Minibinder variants against a Dothideomycetes AA1-like domain-containing protein

The target was an AA1-like domain-containing protein from Dothideomycetes: MLFTTLLFATLALASPTRPFSPRQTTSDTVFKVTNFSAFMANPNVEGAQSNMTFHVVDSRPKLYAEVDCVVPNTYFNLYAISALFEYCGDRSLDFMYRYTEGELTVRRGWKVDDQNYFRGSGSQGTYWKEDGPEANVTTFPDGKLYTRKSEWLFPVTRLTSSSPPRPA

Starting binder: QEELEEDEELFEKLKKMLAKLLEKIKDLGPRKMLKALREFFEYVEDILEEIDESLSEYDEERDDLIQKFKKEIKEMADDFFEKKFQ

Co-folded model of the target and the binder:
């Protein structure tokens, strides 16, 4: 059991100079993020709380799914509390996100066939001043609100595979 | 079963590390406290990714354990900041 798990993890990590042939898998998979809103509380203001929400769609016909990703109010800063991958919505859909300083990552797992389960992730920069005309930062005394009103595309650029569904 | 016990022992160690970190940083300014916690949570995520990549198949019970652990360390950090602001 553990040996088989380590072997698959090792093979995924030992992929050639590029993890995957990007033309087949990554060019066909794009996660679409909408209604992004993140409030980053000012840590110097007592009682201020951070929160974040956004919607994610995977519109591939056979794998269609959509979820909301939510960080409820917290005294914690978003870059710290969201540094762990967290589930969005129904856990069985295997949508996750990670939000760190300068980067939002969206990940989803899906079954490719009886032999393969893939997890694909796409990332976008979150330095809002420099991310283009559709990003907006609004400054309040107790924090900054980061919004993006238009559809935000997260092309999948990293794939990993996990063990086959059959017994090892 | 032994795999789950090893995970539980690791998670208890990580929680103890967090408790020690919170005690060490309690008198720092908020920016430095948040930076230290971010770095700790990034370290934890690296560990969790190694655990996830080592699995040969989906294990709902192991995932439940991981999610419980994530919830616990986030609650520890939130409780720390809540007490600081009261």
């Amino acid at each position: 059991m553990l040996f088989t798990t380590l072997l698959f993890a090792t093979l995924a990590l030992a992929s050639p100079t590029r993890p995957f042939s990007p033309r087949q898998t990554t060019s066909d998979t794009v996660f679409k993020v909408t209604n992004f809103s993140a409030f980053m509380a000012n840590p110097n203001v007592e009682g201020a709380q951070s929160n974040m929400t956004f919607h994610v769609v995977d519109s591939r016909p056979k794998l269609y799914a959509e979820v909301d990703c939510v960080v409820p109010n917290t005294y914690f800063n978003l870059y710290a509390i969201s540094a762990l991958f967290e589930y969005c919505g129904d856990r069985s859909l295997d949508f996750m996100y990670r939000y760190t300083e300068g980067e939002l990552t969206v990940r989803r797992g899906w079954k490719v066939d009886d032999q393969n389960y893939f997890r694909g992730s796409g990332s976008q920069g979150t330095y809002w001043k420099e991310d283009g005309p559709e990003a907006n930062v609004t400054t309040f005394p107790d924090g900054k609100l980061y919004t993006r009103k238009s559809e935000w595309l997260f092309p999948v650029t990293r794939l990993t595979s996990s063990s086959p569904p059959r017994p090892a | 079963q032994e795999e789950l016990e090893e995970d539980e022992e690791l998670f208890e160690k990580l929680k103890k590390m967090l408790a020690k970190l919170l005690e060490k940083i309690k008198d720092l300014g908020p920016r430095k406290m948040l930076k230290a916690l971010r770095e700790f949570f990034e370290y934890v995520e690296d560990i969790l990714e190694e655990i996830d990549e080592s699995l040969s198949e989906y294990d709902e019970e192991r995932d439940d354990l991981i999610q419980k652990f994530k919830k616990e360390i986030k609650e520890m950090a939130d409780d720390f900041f809540e007490k600081k602001f009261q």

All structures and shifts in binding were computed, and none was checked by experiment.

The first variant changed the binder by E45T, Y58W and K70Q and was predicted to weaken binding. On helix 2, E45 had rested against target L84 and F85 and hydrogen bonded to the F85 backbone, whereas the shorter threonine met target A83 instead. Q70 on helix 3 kept lysine's bond to that backbone, and loop residue W58 reached target R119, leaving position 45 the likeliest cause.

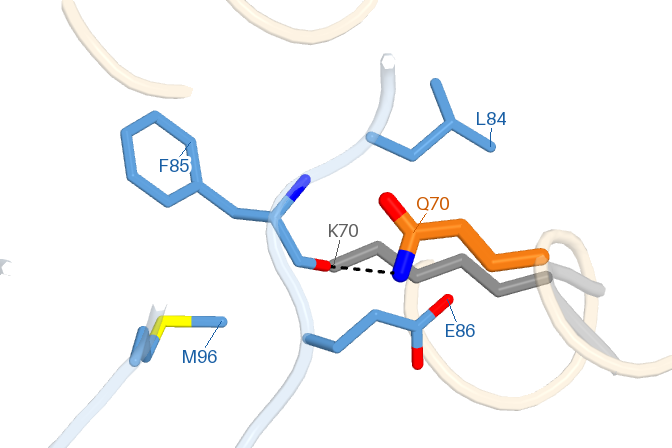
K70Q, with the old side chain gray, the new one orange and target L84, F85, E86 and M96 blue. Only one of the repeated predictions is pictured each time, with dashes for its possible hydrogen bonds; the text follows the consensus of the predictions, so the two can differ.

P30W, E45M and A77V were predicted to impair binding. W30 on helix 2 gained hydrogen bonds to the backbone of target P43 and V45, and V77 stayed against target F76. M45, however, lost the bond to target F85, suggesting that this position needed polarity as well as length.

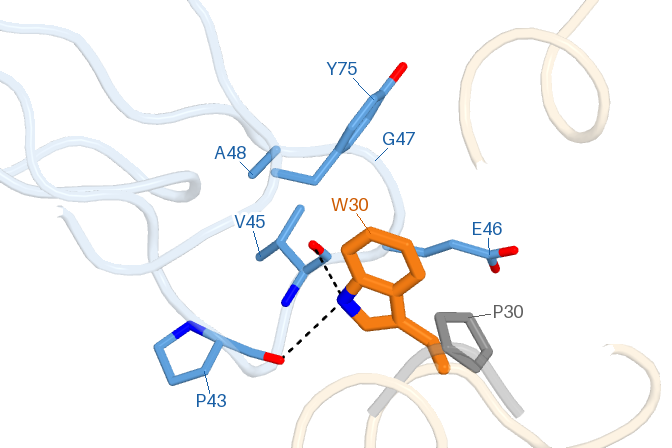
P30W near target P43, V45 and Y75, with the old binder overlaid on the new pose.

Predicted binding was about unchanged by L34I, F41Y and E57L. Residue 34 moved from target F76 to N77, and the previously free loop position 57 met target Y117. Y41, still aromatic, kept target F76 while exchanging L84 for A80 and I81. The starting binder remained the parent sequence.

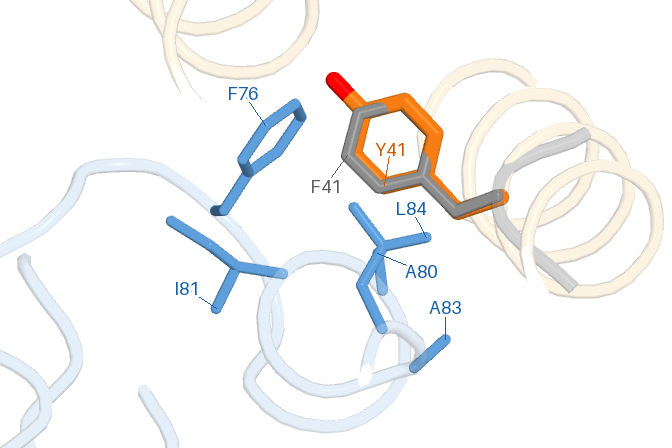
F41Y among target F76, A80, I81 and L84.

D46M, S56G and E82I were predicted to strengthen binding and entered the parent sequence. Positions 46 and 56 had no stable target contact before or after, and residue 82 stayed against target Y75. The binder shifted, bringing its Y58 against target R166. Glycine may have loosened the loop, but the direct contacts did not explain the gain.

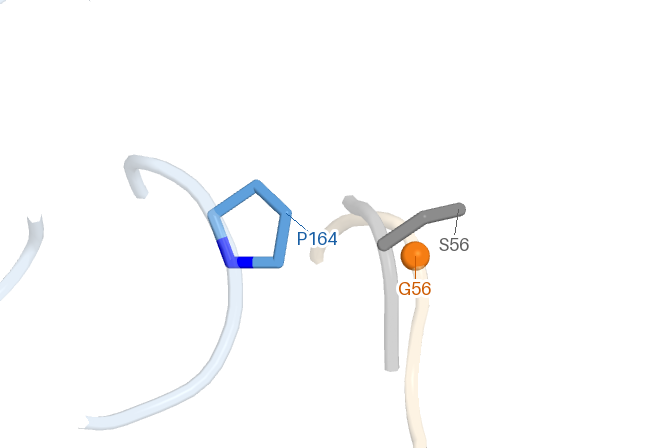
S56G near target P164, with the old binder overlaid on the new pose.

Together, Y58H, Q67E and F81Y were predicted to weaken binding. H58 gave up tyrosine's contact with target R166. E67 on helix 3 still lay against target Y87 but put a negative charge near target E86. Either cost might have outweighed the new packing of Y81 on target Y75 and F76.

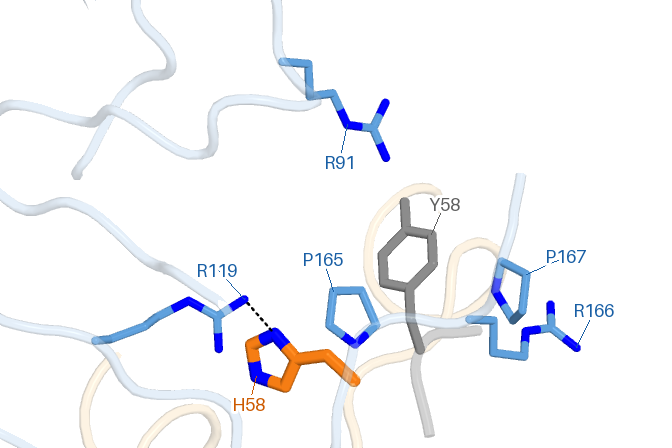
Y58H with target R91, R119 and R166.

The variant with R38Q, D52S and E57K was predicted to impair binding. Helix 2 lost salt bridges from R38 to target E101 and from D52 to target R119, along with the D52 hydrogen bond to target S162. K57 only grazed target P165. The missing charge pairs were a plausible cause.

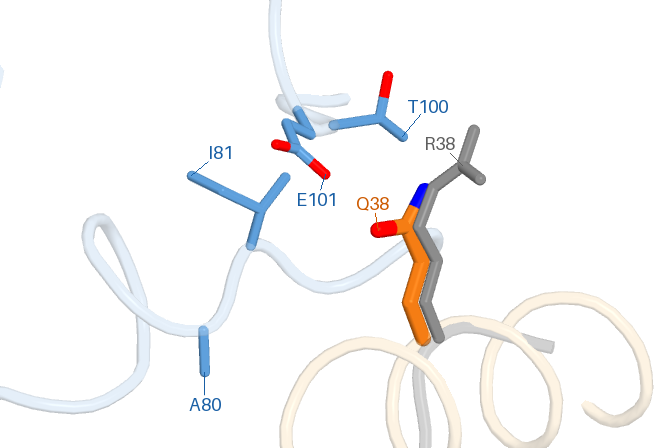
R38Q beside target T100 and E101.

L34M, E49I and F81Q were predicted to weaken binding sharply. Residue 34 left target N77 and I81 for Y79, which Q81 also met, and binder Y58 came off target R166. Like the glutamate it replaced, I49 hardly reached target F85 and R107. Removing an acid near that arginine may have hurt, though the size of the loss was unexplained.

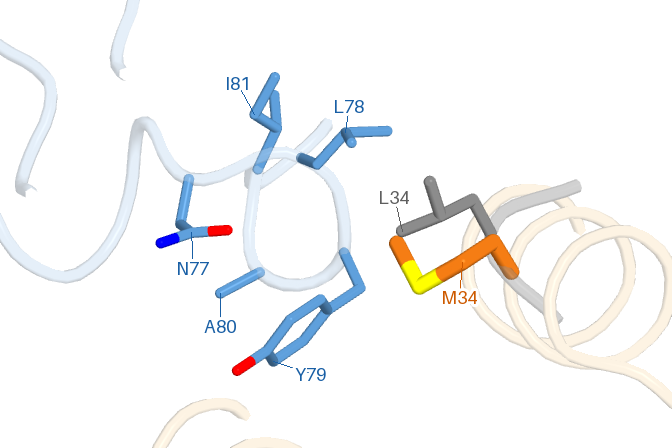
L34M with target N77, Y79 and I81.

D7K, D64E and K70E were predicted to impair binding severely, and the complex could not be modelled reliably. In the parent sequence, D7 had no stable target contact, D64 paired with target R91, and K70 lay on target L84 while bonding to the F85 backbone. Glutamate cannot donate lysine's hydrogen bond and might have been repelled by target E86.

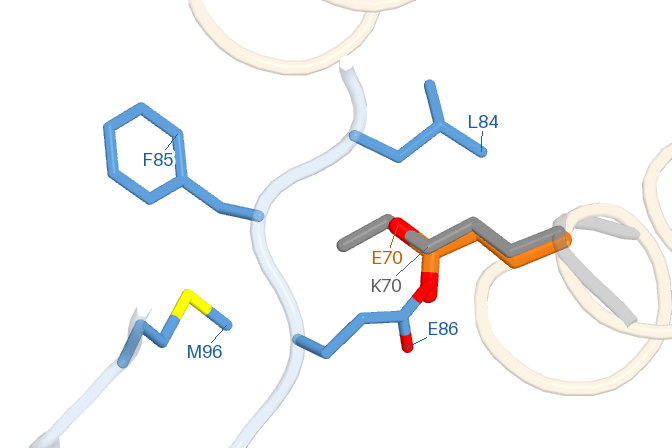
K70E near target L84, F85 and E86, with the variant overlaid on the earlier design's pose.

E45Q, D52E and Y58L were predicted to improve binding, giving a new parent sequence. Q45 preserved the contacts with target L84 and F85, so these needed no charge. The longer E52 moved its salt bridge from target R119 to R107, while lying against R119 and bonding to it through the backbone. L58 lost target R166, but binder G56 gained a backbone bond to target R119 and binder E57 met target Y117. A better-seated loop may account for the gain.

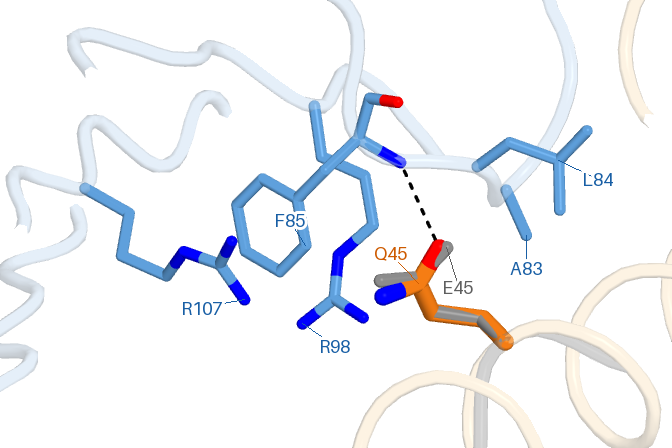
E45Q near target L84, F85 and R98, with the old binder overlaid on the new pose.

L55E, E57P and I73V left predicted binding much the same and were not kept. E55 lost the packing on target P165, and the smaller V73 drew back from target L84. P57 retained target Y117 without glutamate's salt bridge to target K111, so that charge pair appeared dispensable.

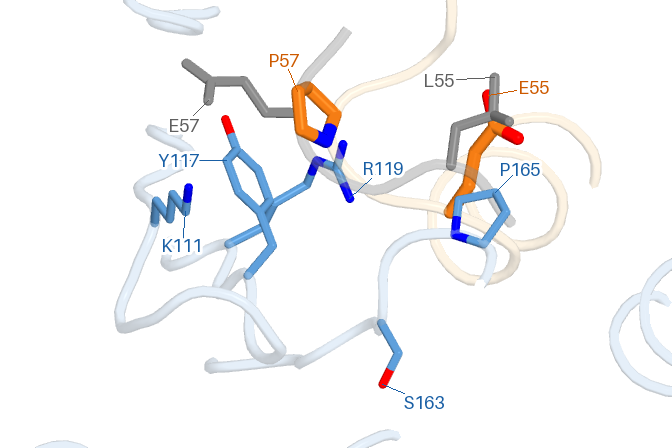
E57P and L55E with target K111, Y117 and P165.

With R38F, E50Q and D64S, predicted binding held level and the parent sequence stood. F38 traded the salt bridge to target E101 for packing on target I81, S82, A83 and T100, while Q50 only brushed the target. S64 lost its pairing with target R91, which was either minor or offset by the new packing.

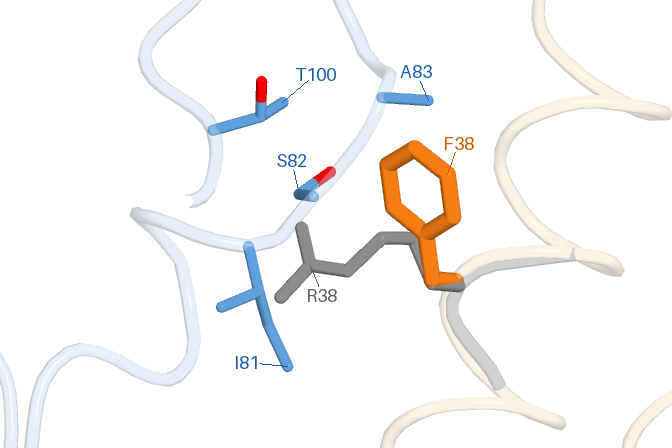
R38F near target I81, S82, A83 and T100, with the old binder overlaid on the new pose.

E49D, E50K and F81Y made little difference to predicted binding and were not carried forward. The shorter acid at 49 switched from target R98 and R158 to R107, thus keeping an arginine partner. Position 50 stayed clear of the target, and Y81 gained packing on target Y75 and F76 without a net benefit.

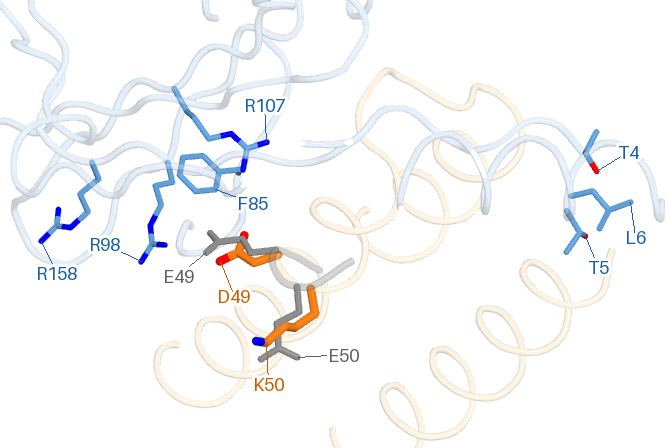
E49D and E50K with target R98, R107 and R158.

Combining F41L, E49D and E57Y was predicted to weaken binding. L41 touched target A83 in place of S82 and L84, and this time D49 formed no salt bridge. Y57 lay against target K111 and Y117 without a charge pair. Since E49D had been tolerated before, losing the ring at 41 was a reasonable suspect.

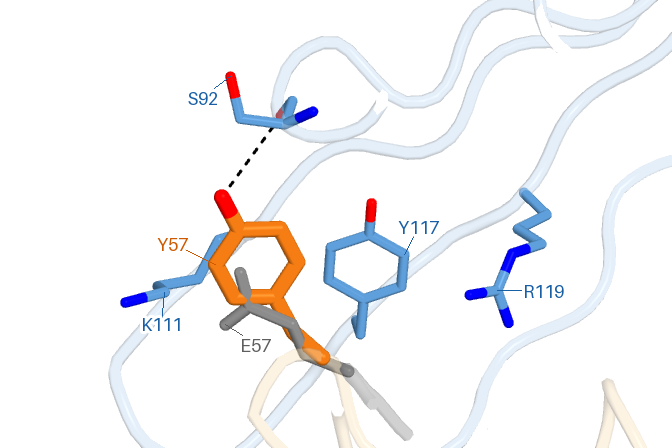
E57Y beside target K111, Y117 and R119.

R38H, E52Q and G56Y were predicted to impair binding. H38 exchanged the salt bridge to target E101 for contacts with target Y79, A83 and T100, and Q52 reduced the salt bridge with target R107 to a hydrogen bond. Y56 packed broadly around target K111 and Y117 but lost glycine's backbone bonds to target R119 and S162. The added surface apparently did not repay these losses.

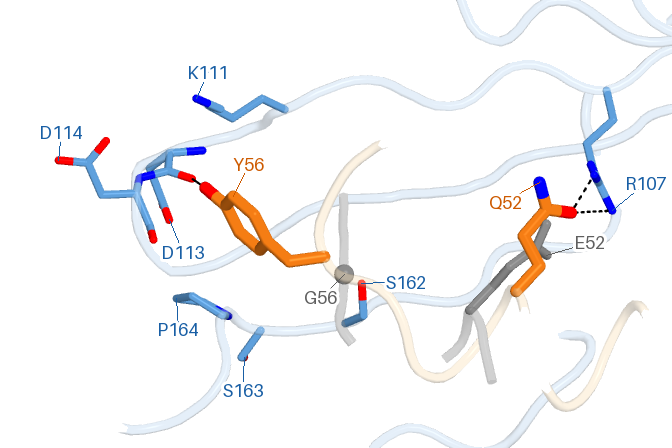
G56Y and E52Q with target R107, K111, D114 and S162.

The changes R38K, E50V and E52R were predicted to weaken binding greatly. K38 scarcely reached target E101, and position 50 still made no stable contact. R52 found target D94 but placed a positive charge beside target R107 and R119, the former partners of E52. That repulsion was the most likely cause.

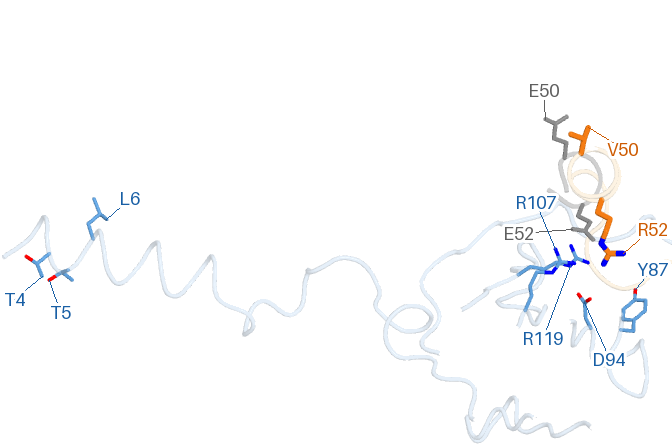
E52R and E50V with target D94, R107 and R119.

F41S, E57W and D63A were predicted to impair binding. S41 still touched target L84 and bonded to the A83 backbone, but offered much less nonpolar surface. A63 on helix 3 lost aspartate's hydrogen bond to target Y87 and salt bridge to target R91. W57 replaced its charge pair with wider packing that reached target S163 and P164, which seemingly did not compensate.

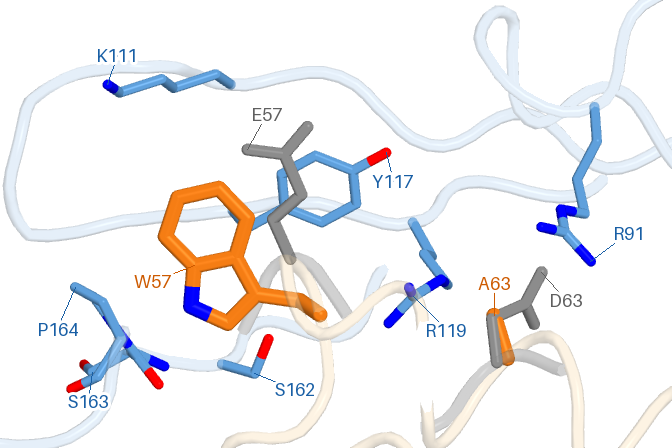
E57W and D63A with target R91, K111, Y117 and P164.

No clear shift in binding was predicted for M46E, E53L and F81Y, so the parent sequence stayed. Position 46 remained out of contact. L53 left the edge of target R158, T160 and S162 to lie on R18 and P19, and Y81 picked up target F76, again with no overall gain.

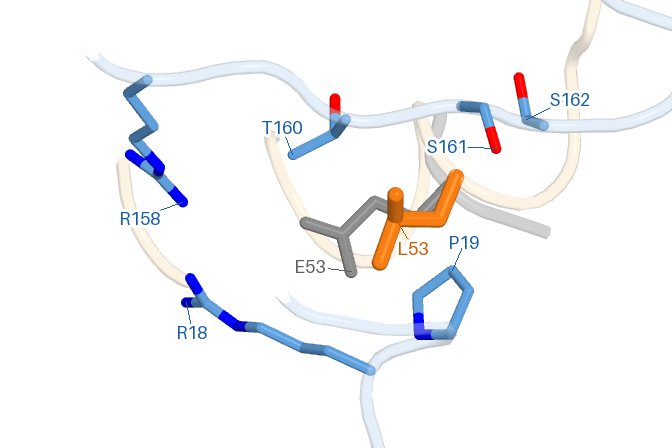
E53L with target R18, P19 and R158.

L34M, R38G and L55F were predicted to leave binding roughly as it was. M34 moved from target L78 to F76, N77, A80 and I81, while F55 only skimmed target P165. G38 gave up the salt bridge to target E101, a loss perhaps balanced by the M34 packing and a new bridge from binder E42 to target R98.

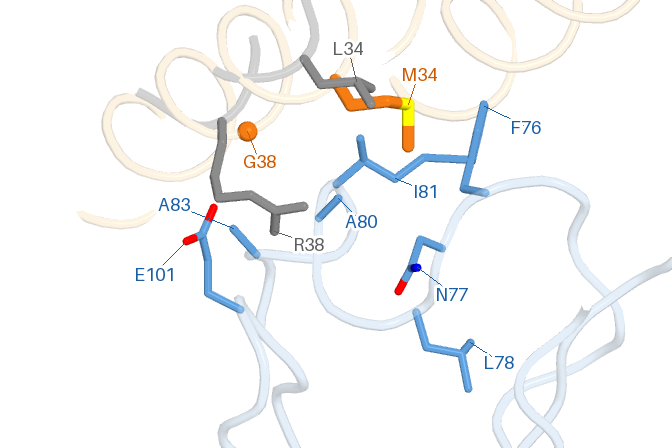
L34M and R38G with target F76, N77, I81 and E101.

The best design carried E45Q, D46M, D52E, S56G, Y58L and E82I and was predicted to bind far more strongly than the starting binder: QEELEEDEELFEKLKKMLAKLLEKIKDLGPRKMLKALREFFEYVQMILEEIEESLGELDEERDDLIQKFKKEIKEMADDFFIKKFQ

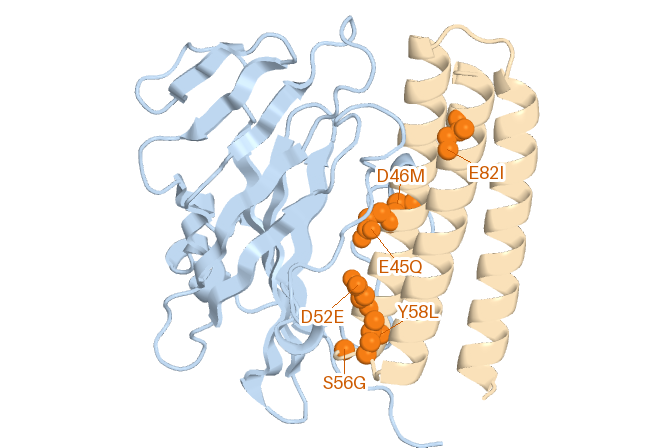
The final complex, with the target pale blue, the binder pale orange and side chains that differ from the start as orange spheres.

Because changes always came in groups, the preferences at single positions were inferred. The predictions favored a binder that surrounded target L84 with nonpolar side chains at 41, 44 and 73, ideally aromatic at 41, and held the target F85 backbone with a long polar residue at 45 and lysine at 70. They also favored acids facing the target's arginines: E49 near R98 and R158, E52 near R107 and R119, and D63 near R91 and Y87. Glycine suited loop position 56, whose backbone bonded to target R119 and S162.

The predictions disfavored variants that reversed the charge at binder position 52 or 70, neutralized 49, 52 or 63, put an acid near target E86, or made 45 short or nonpolar. Binder positions 38 and 55 could tolerate very different side chains, while large aromatics added at 30, 56 or 57 made more contact without any variant that carried them improving predicted binding.